User: The target is the DUF6624 domain-containing protein from Streptomyces scopuliridis.

Target sequence: MPDNETLQNSSPVQIASMTTILRRPDIARDLLDRAKSAEKNWAIPASSIAEATEAEVTSMREVDRVNAQVLRRIVSLHGWPGRSLVGTEAAQAALAIALHADHDPPFQRTLLRMLYAAVQLGEATPAQWAHLYDRWLIHDQRVQVYGTQYRYRSAGLEPHPITDPEHLDRRRASVGLPPYEEQAYAARQHHTRQPEPHRPVPHQ

Starting nanobody, numbered sequentially along the chain: DVQLQASGGGSVQAGGSLRLSCVASQNIFDFTTLGWYRQVPGSQRERVALIFPYSTEYAGSVEGRFTISRDNAKNSIYLQMNNLKPEDSAVYYCRALLRISYWGQGTQVTVSS

The predicted pose of the binder on its target:
């Protein structure tokens, strides 16, 4: 286990972990600041958004649009901003920005491909990819696979339809996600998704 | 637009093997859920196998005997069927789960005692 002398005679694996110094701490800070600033908009319950003025809704969407433009420039120069470039927390911030780029589905698909490649390189996790994958599926009018996306209905927060849910927890484990019921509880606590307007792709 | 052509069916003795192929007319996206289904006349089409980007799933009756795989460069998916049993006899259909489902025309598998 790690101790206060972990940095002294580290194994090659620990040395690699300790030498994972951020290549671009400036980008990391920018991503973290942008995600934190936008988080209050993403956490607003659907009922409060329904009562928001047109100007308020437009302002929230513009924040997401600007953040997506920043992410677009980052990925054009560096590829997916993975853990070695920006660190784990800022990579998660990049994912949050990607998840809220709903105004630009072709860009979200491009990000999905980049994130998949980053997972193969150890720069991102399969769980991160699974969230973006489900988001993209929902916006492409398909049925989600891992059960990561929720919608707000009159009866409260509910998941978007999930394909072949019989083996869902085994499927979730294959990408490092916790059991579905654990995730569903956390999602209800946060109200992180707006209801609307996904319509599931028919499943046969 | 997307057309799927299934092939590789035939007749085989119980305990034998067959390999089904399904070729798409266009690129099957790396992230498309694909599958094999089968149908006996008078019954509903049943799922045999699904392939997701990070995993595969099988009907309990075929797990351990059948293997789904894909080759994105050839726009193809496959179903390797080993230790075939008479109850595996059916028309087998491939499926691509896009915005709508696209289905192959089917290929007959017949397993005799």
């Amino acid at each position: 286990m790690p101790d206060n002398e972990t940095l002294q005679n580290s194994s090659p694996v620990q040395i690699a972990s300790m030498t994972t110094i951020l290549r671009r701490p400036d980008i990391a800070r920018d991503l973290l600041d942008r995600a934190k600033s936008a988080e209050k908009n993403w956490a607003i319950p659907a009922s409060s958004i329904a009562e928001a003025t047109e100007a308020e809704v437009t302002s929230m969407r513009e924040v997401d649009r600007v953040n997506a433009q920043v992410l677009r420039r980052i990925v054009s120069l560096h590829g997916w901003p993975g853990r070695s470039l920006v660190g784990t927390e800022a990579a998660q911030a990049a994912l949050a920005i990607a998840l809220h780029a709903d105004h630009d589905p072709p860009f979200q698909r491009t990000l999905l491909r980049m994130l998949y490649a980053a997972v193969q390189l150890g720069e991102a996790t399969p769980a991160q990819w699974a969230h973006l994958y489900d988001r993209w599926l929902i916006h492409d009018q398909r049925v989600q696979v891992y059960g990561t996306q929720y919608r707000y209905r009159s009866a409260g927060l509910e998941p978007h339809p999930i394909t072949d849910p019989e083996h869902l927890d085994r499927r979730r484990a294959s990408v490092g996600l916790p059991p579905y019921e654990e995730q569903a509880y956390a999602a209800r606590q946060h109200h992180t998704r707006q209801p609307e307007p996904h319509r599931p792709v028919p499943h046969q | 637009d997307v057309q799927l052509q299934a092939s590789g069916g035939g007749s085989v003795q119980a305990g034998g093997s067959l390999r089904l192929s399904c070729v798409a007319s266009q690129n099957i996206f790396d992230f498309t859920t694909l599958g094999w289904y089968r149908q006996v006349p008078g019954s509903q089409r049943e799922r045999v196998a699904l392939i997701f980007p990070y995993s595969t799933e099988y009907a309990g009756s075929v797990e351990g005997r059948f293997t789904i795989s894909r080759d994105n460069a050839k726009n193809s998916i496959y179903l390797q069927m080993n230790n075939l049993k008479p109850e595996d006899s059916a028309v087998y259909y491939c499926r691509a789960l896009l915005r709508i489902s696209y289905w192959g025309q089917g290929t007959q598998v017949t397993v005799s005692s």

Structures and the direction of each binding change are computed predictions, with no measurement to confirm them.

What does F31W/S101V do?

Advisor: It is expected to hurt badly. The binder's F31, in CDR1, lies against target L112, R113, Y116, W129 and Y133, while S101 in CDR3 has no steady contact. The candidate cannot be placed reliably. Tryptophan may be too large here, though the swaps are not separated.

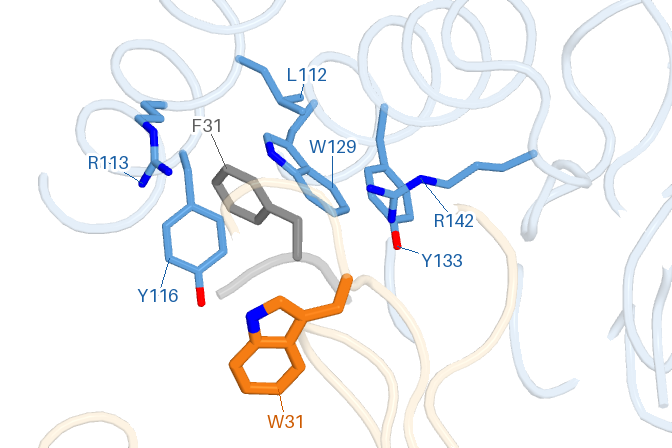
F31W overlaid on the earlier pose, with the old side chain gray, the new one orange and target residues, including Y116, W129 and Y133, blue. Only one of the repeated predictions is pictured each time, with dashes for its possible hydrogen bonds; a bond that most other predictions lack is treated as absent in the text.

User: What about T32S/Y54M/S101E?

Advisor: This is expected to help, and it becomes the running best. In CDR2, M54 gives up tyrosine's hydrogen bond to target Q120 but keeps Y116, P126 and W129 and reaches V119. Flexible methionine plausibly suits this hydrophobic patch. The binder's P53 also gains a backbone hydrogen bond to Y116. S32 only grazes the target and E101 stays clear, but no swap can be credited alone.

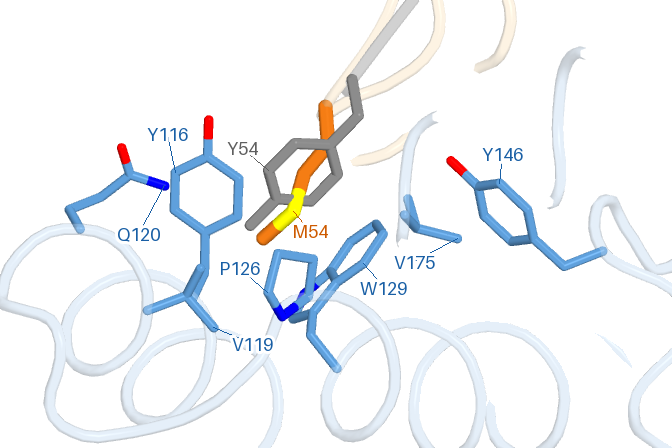
Y54M among target Y116, V119, Q120, P126 and W129.

User: Building on that, D30N/F52L/P53W?

Advisor: Expect it to hurt severely. The binder's D30 forms salt bridges with target R109 and R113, F52 meets V145 and R171, and P53 rests against W129 and Y133. No dependable pose emerges, perhaps because charge and fit change together.

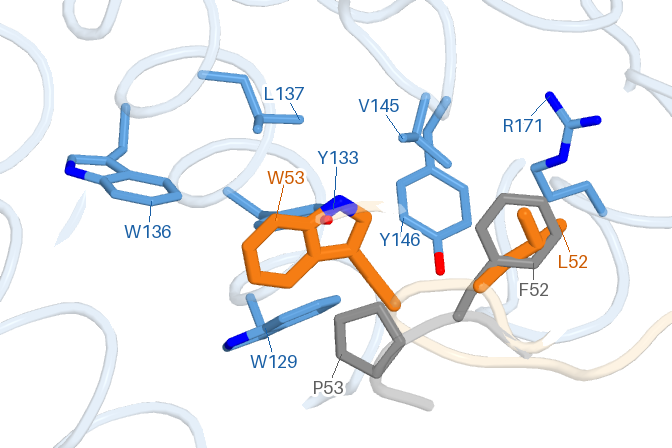
P53W and F52L overlaid on the earlier pose, near target W129, Y133, V145 and R171.

User: And P53Q/L98G?

Advisor: These are also expected to hurt greatly, leaving the binding position uncertain. Glutamine replaces a compact, rigid ring beside the target's aromatics, and glycine removes a CDR3 side chain that brushes target R142. Either could loosen its loop.

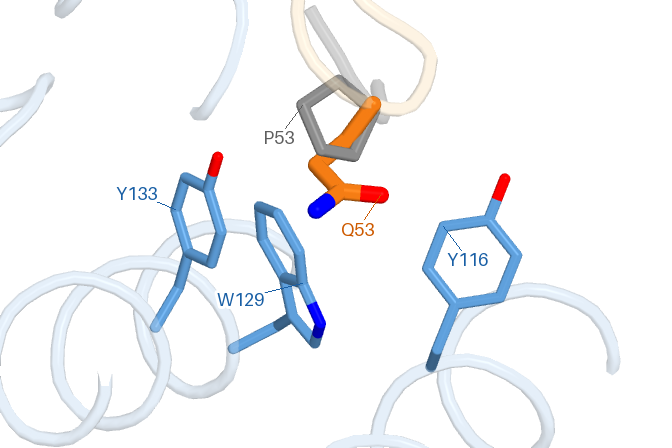
P53Q overlaid on the earlier pose, beside target Y116, W129 and Y133.

User: How does D30W/F31L fare?

Advisor: It is expected to hurt a lot, and no trustworthy complex forms. CDR1 loses both the acid facing target R109 and R113 and the ring against W129 and Y133, so either loss could matter.

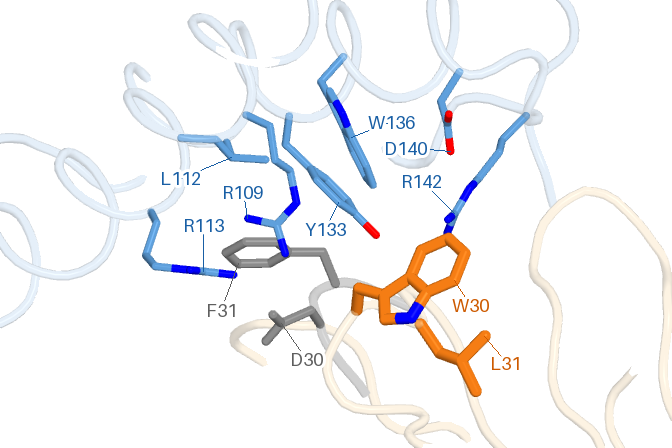
F31L and D30W overlaid on the earlier pose, near target R109, R113 and Y133.

User: What happens with L34M/I100R?

Advisor: The pair is expected to help and joins the running best. Neither binder position, in CDR1 and CDR3 respectively, touches the target steadily before or after, so the contacts do not explain the gain.

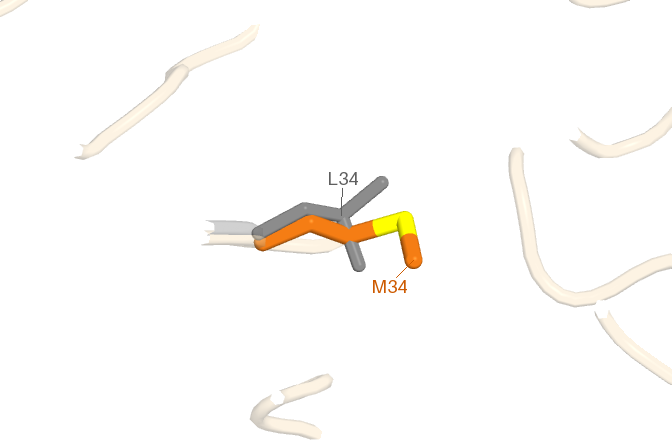
L34M, with no target residue close enough to be drawn.

User: From there, F52L/R95L/L97F?

Advisor: This candidate is expected to hurt considerably. The binder's L52 keeps target R171 but loses V145, and L95 cannot make arginine's salt bridge to D164. Framework R47 loses its bridge to target E166, while binder E57 ends up near the like-charged D164. F97 keeps T163 and adds a backbone hydrogen bond to R142, apparently too little compensation.

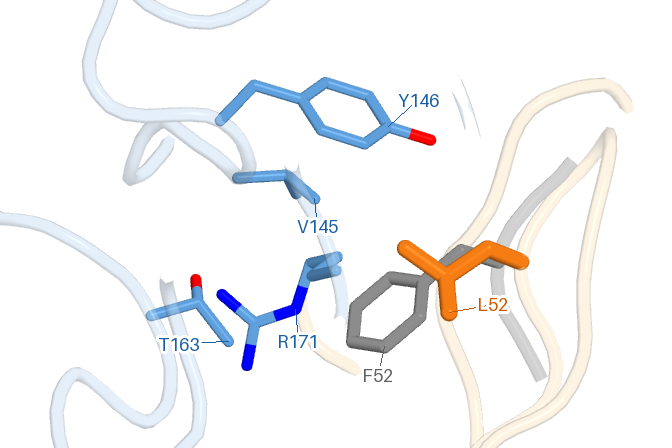
F52L near target V145, Y146 and R171.

User: What of P53S/L98N?

Advisor: It is expected to hurt sharply, with no reliable placement. Polar side chains replace the binder's nonpolar contacts with target W129, Y133 and R142. Proline may be shaping CDR2, but it is again changed in company.

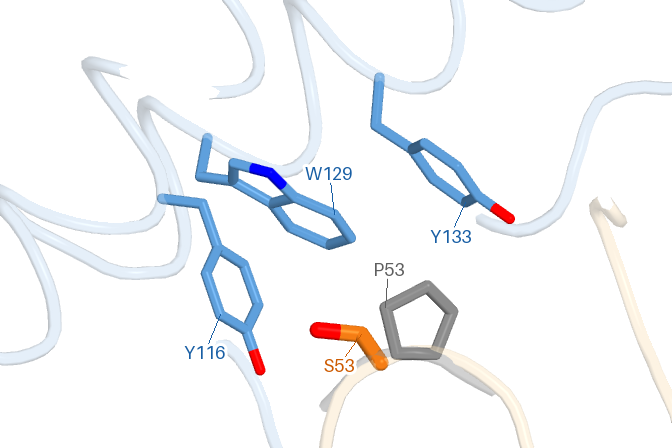
P53S overlaid on the earlier pose, beside target Y116, W129 and Y133.

User: And S32A/M54L?

Advisor: Both look conservative, yet together they are expected to hurt heavily. The binder's L54 keeps target Y116, P126 and W129 but misses V119 and V175, suggesting that a branched chain fills the patch less well. A32 no longer brushes Y133. Binder F31 slips off Y116 and W129, and D30 loses its bridge to R109, although S55 gains a hydrogen bond to target Y146.

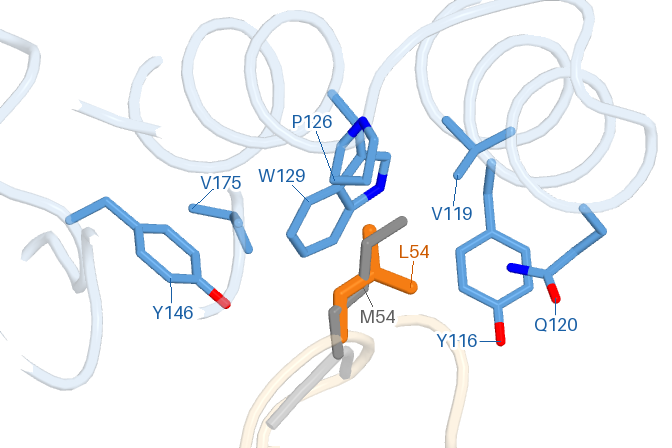
M54L among target Y116, V119, P126, W129 and V175.

User: What does M54I/E57D/L97W give?

Advisor: It is expected to hurt badly, and the pose is unresolved. Isoleucine puts a branch at binder position 54, the shorter aspartate may struggle to reach target R171 as E57 does, and tryptophan adds bulk beside T163. Their shares cannot be told apart.

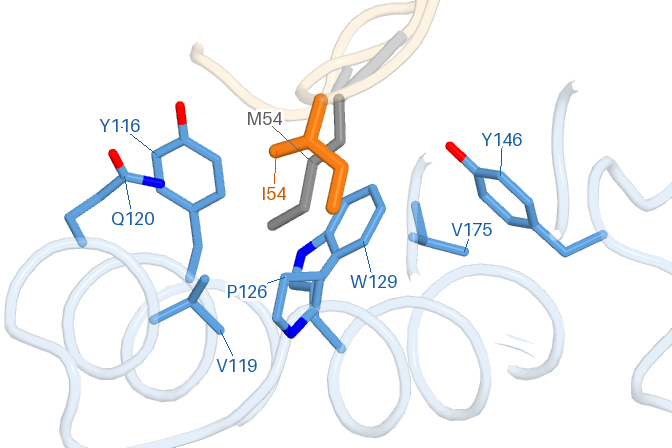
M54I near target Y116, V119, P126 and W129.

User: How about F31V/S55W/L98E?

Advisor: Expect these to hurt a great deal, with no credible docking. Valine shrinks the binder's contact with target W129 and Y133. Tryptophan may crowd the spot where S55 skims Y146, R171 and S174, and glutamate puts a charge where leucine leans on R142.

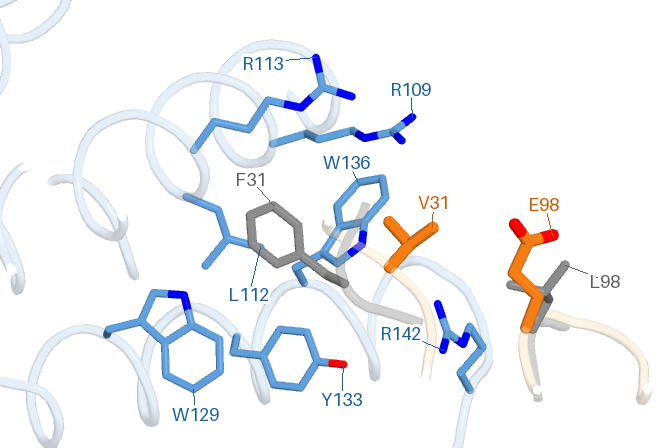
F31V and L98E near target W129, Y133 and R142.

User: And F31E/R95P?

Advisor: The candidate is expected to hurt markedly. The binder's E31 forms salt bridges with target R109 and R113 and reaches W136 and R142, but leaves Y116, W129 and Y133. P95 loses the D164 bridge. Binder D30, R47 and L50 also lose their holds on R113, E166 and D164, respectively, so the new charge pairs seem a poor trade.

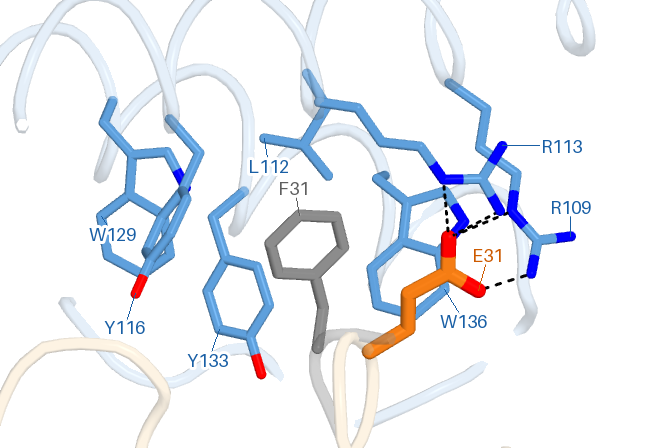
F31E near target R109, R113, Y133 and W136.

User: What about D30Y/F31L/E57W?

Advisor: It is expected to hurt severely, and the model finds no convincing arrangement. The binder loses acids that pair with target R109, R113 and R171, along with the F31 ring. Neutral aromatics cannot restore those salt bridges.

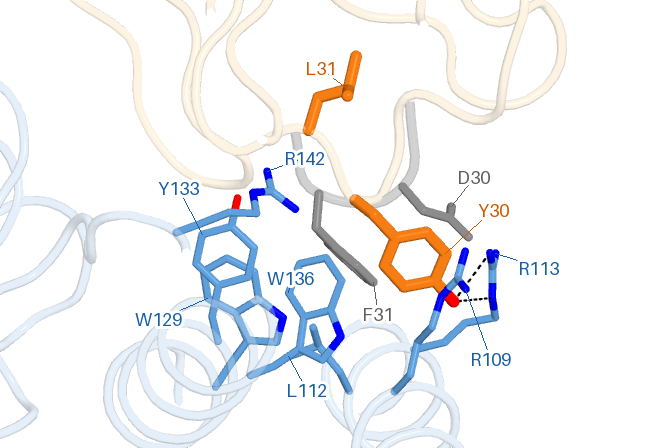
F31L and D30Y near target R109, R113, W129 and Y133.

User: How does F31M/F52M/L97I do?

Advisor: These hydrophobic swaps are expected to hurt substantially. The binder's M31 shifts toward target R109, W136 and R142, away from Y116, W129 and Y133. M52 loses V145, and I97 trades T163 for a faint touch on R142. Salt bridges to target R109 and E166 also go. Shape seems to matter beyond hydrophobicity.

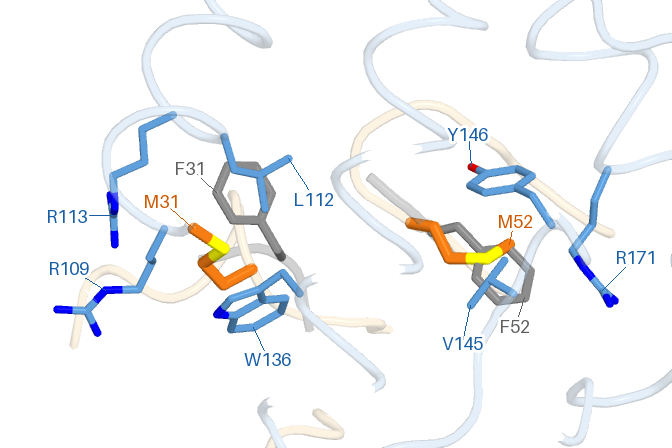
F31M and F52M near target L112, W136, V145 and R171.

User: What does F29D/T33S do?

Advisor: It is expected to help and is carried into the running best. Binder position 29 has no steady contact either way, and S33 brushes target D164 instead of Y133 and V145. The binder's D30 gains a backbone hydrogen bond to R142 but loses its R113 bridge, and F31 leaves L112 and R113. CDR1 appears to resettle, though the contacts do not clearly explain the benefit.

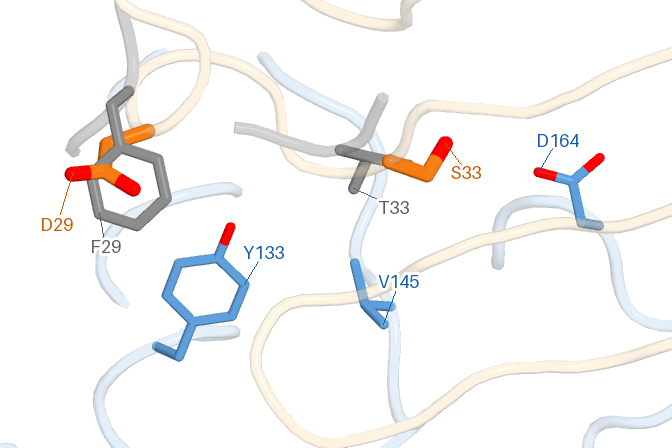
T33S and F29D with target Y133, V145 and D164.

User: On that design, L98F/R99Y?

Advisor: It is expected to make little difference, so the running best stands. The binder's F98 sits more firmly against target R142. Y99 replaces arginine's salt bridge to D140 with a hydrogen bond and close contact, while still meeting R142. These changes may offset each other.

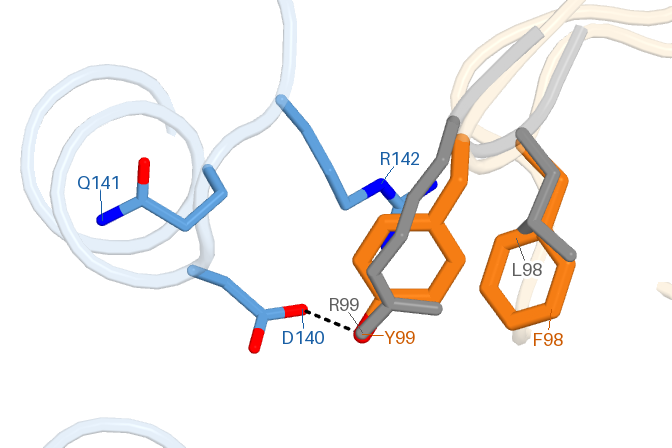
R99Y and L98F beside target D140, Q141 and R142.

User: And D30Q/S32Y?

Advisor: This is expected to hurt greatly. The binder's Q30 loses the backbone hydrogen bond to target R142. Y32 leaves serine's partner L137 for W136, Q141 and D140, hydrogen bonding to the last. Binder D29 gains a bridge to R109 and F31 regains L112 and R113, but R99 comes off R142. The larger ring may displace the loops.

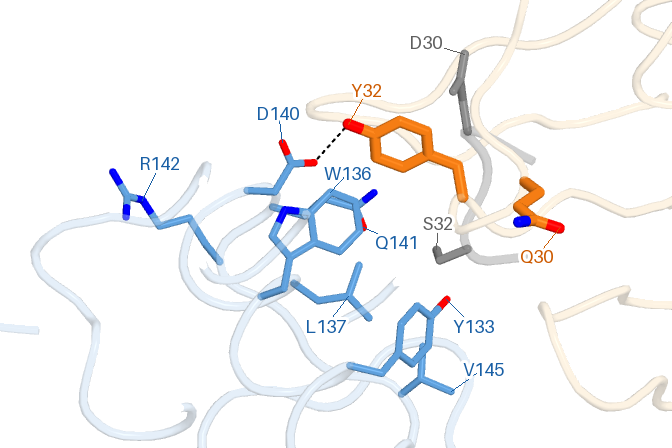
S32Y and D30Q near target W136, L137, D140 and R142.

User: What about L50F/R95H/L97I?

Advisor: It is expected to hurt. The binder's F50 and H95 both lose target D164, and I97 only skims T163 and R142. Binder E57 loses its R171 bridge and sits near D164, which may repel it. New contacts from binder R47 to D164 and Y58 to R170 do not appear to compensate.

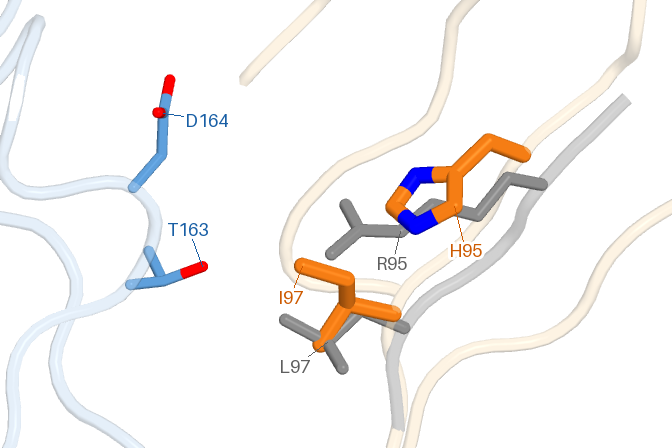
L97I and R95H beside target T163 and D164.

User: Which design comes out best, and what does this target want?

Advisor: The best carries F29D/T32S/T33S/L34M/Y54M/I100R/S101E. It is predicted to bind far better than the start, with a confidently modelled interface.

Final sequence: DVQLQASGGGSVQAGGSLRLSCVASQNIDDFSSMGWYRQVPGSQRERVALIFPMSTEYAGSVEGRFTISRDNAKNSIYLQMNNLKPEDSAVYYCRALLRREYWGQGTQVTVSS

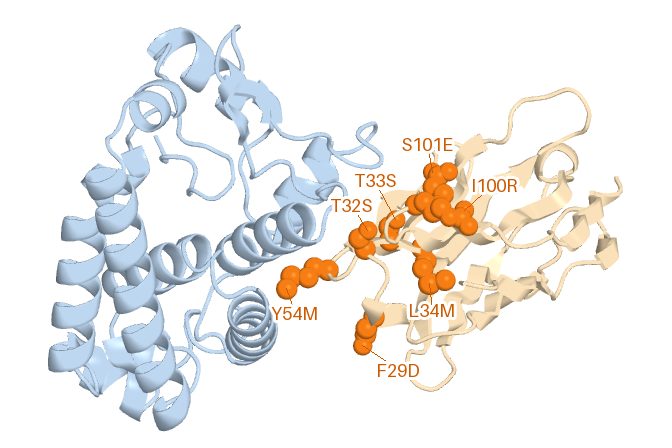
The final complex, with the target pale blue, the binder pale orange and side chains that differ from the start as orange spheres.

The predictions favor a hydrophobic CDR2 against the target's helices: flexible M54 on Y116, V119, P126, W129 and V175, compact P53 on W129 and Y133, and aromatic F52 on V145 and R171. Around it they favor matched charges, with binder E57 and E63 facing target R171 and R170, and binder R47, R95 and R99 facing E166, D164 and D140. Position 99 also tolerates tyrosine when paired with F98.

The binder's L50 and L97 suit target D164 and T163, small S32 fits against L137, and D30 holds R142 through a backbone hydrogen bond. F31 is not among the final contacts, but every candidate replacing it is expected to hurt.

Since swaps always come in groups, these preferences are inferences. The predictions argue against branching at binder position 54, bulk at 32, removing the charges at 30, 57 or 95, and replacing F31, F52 or P53.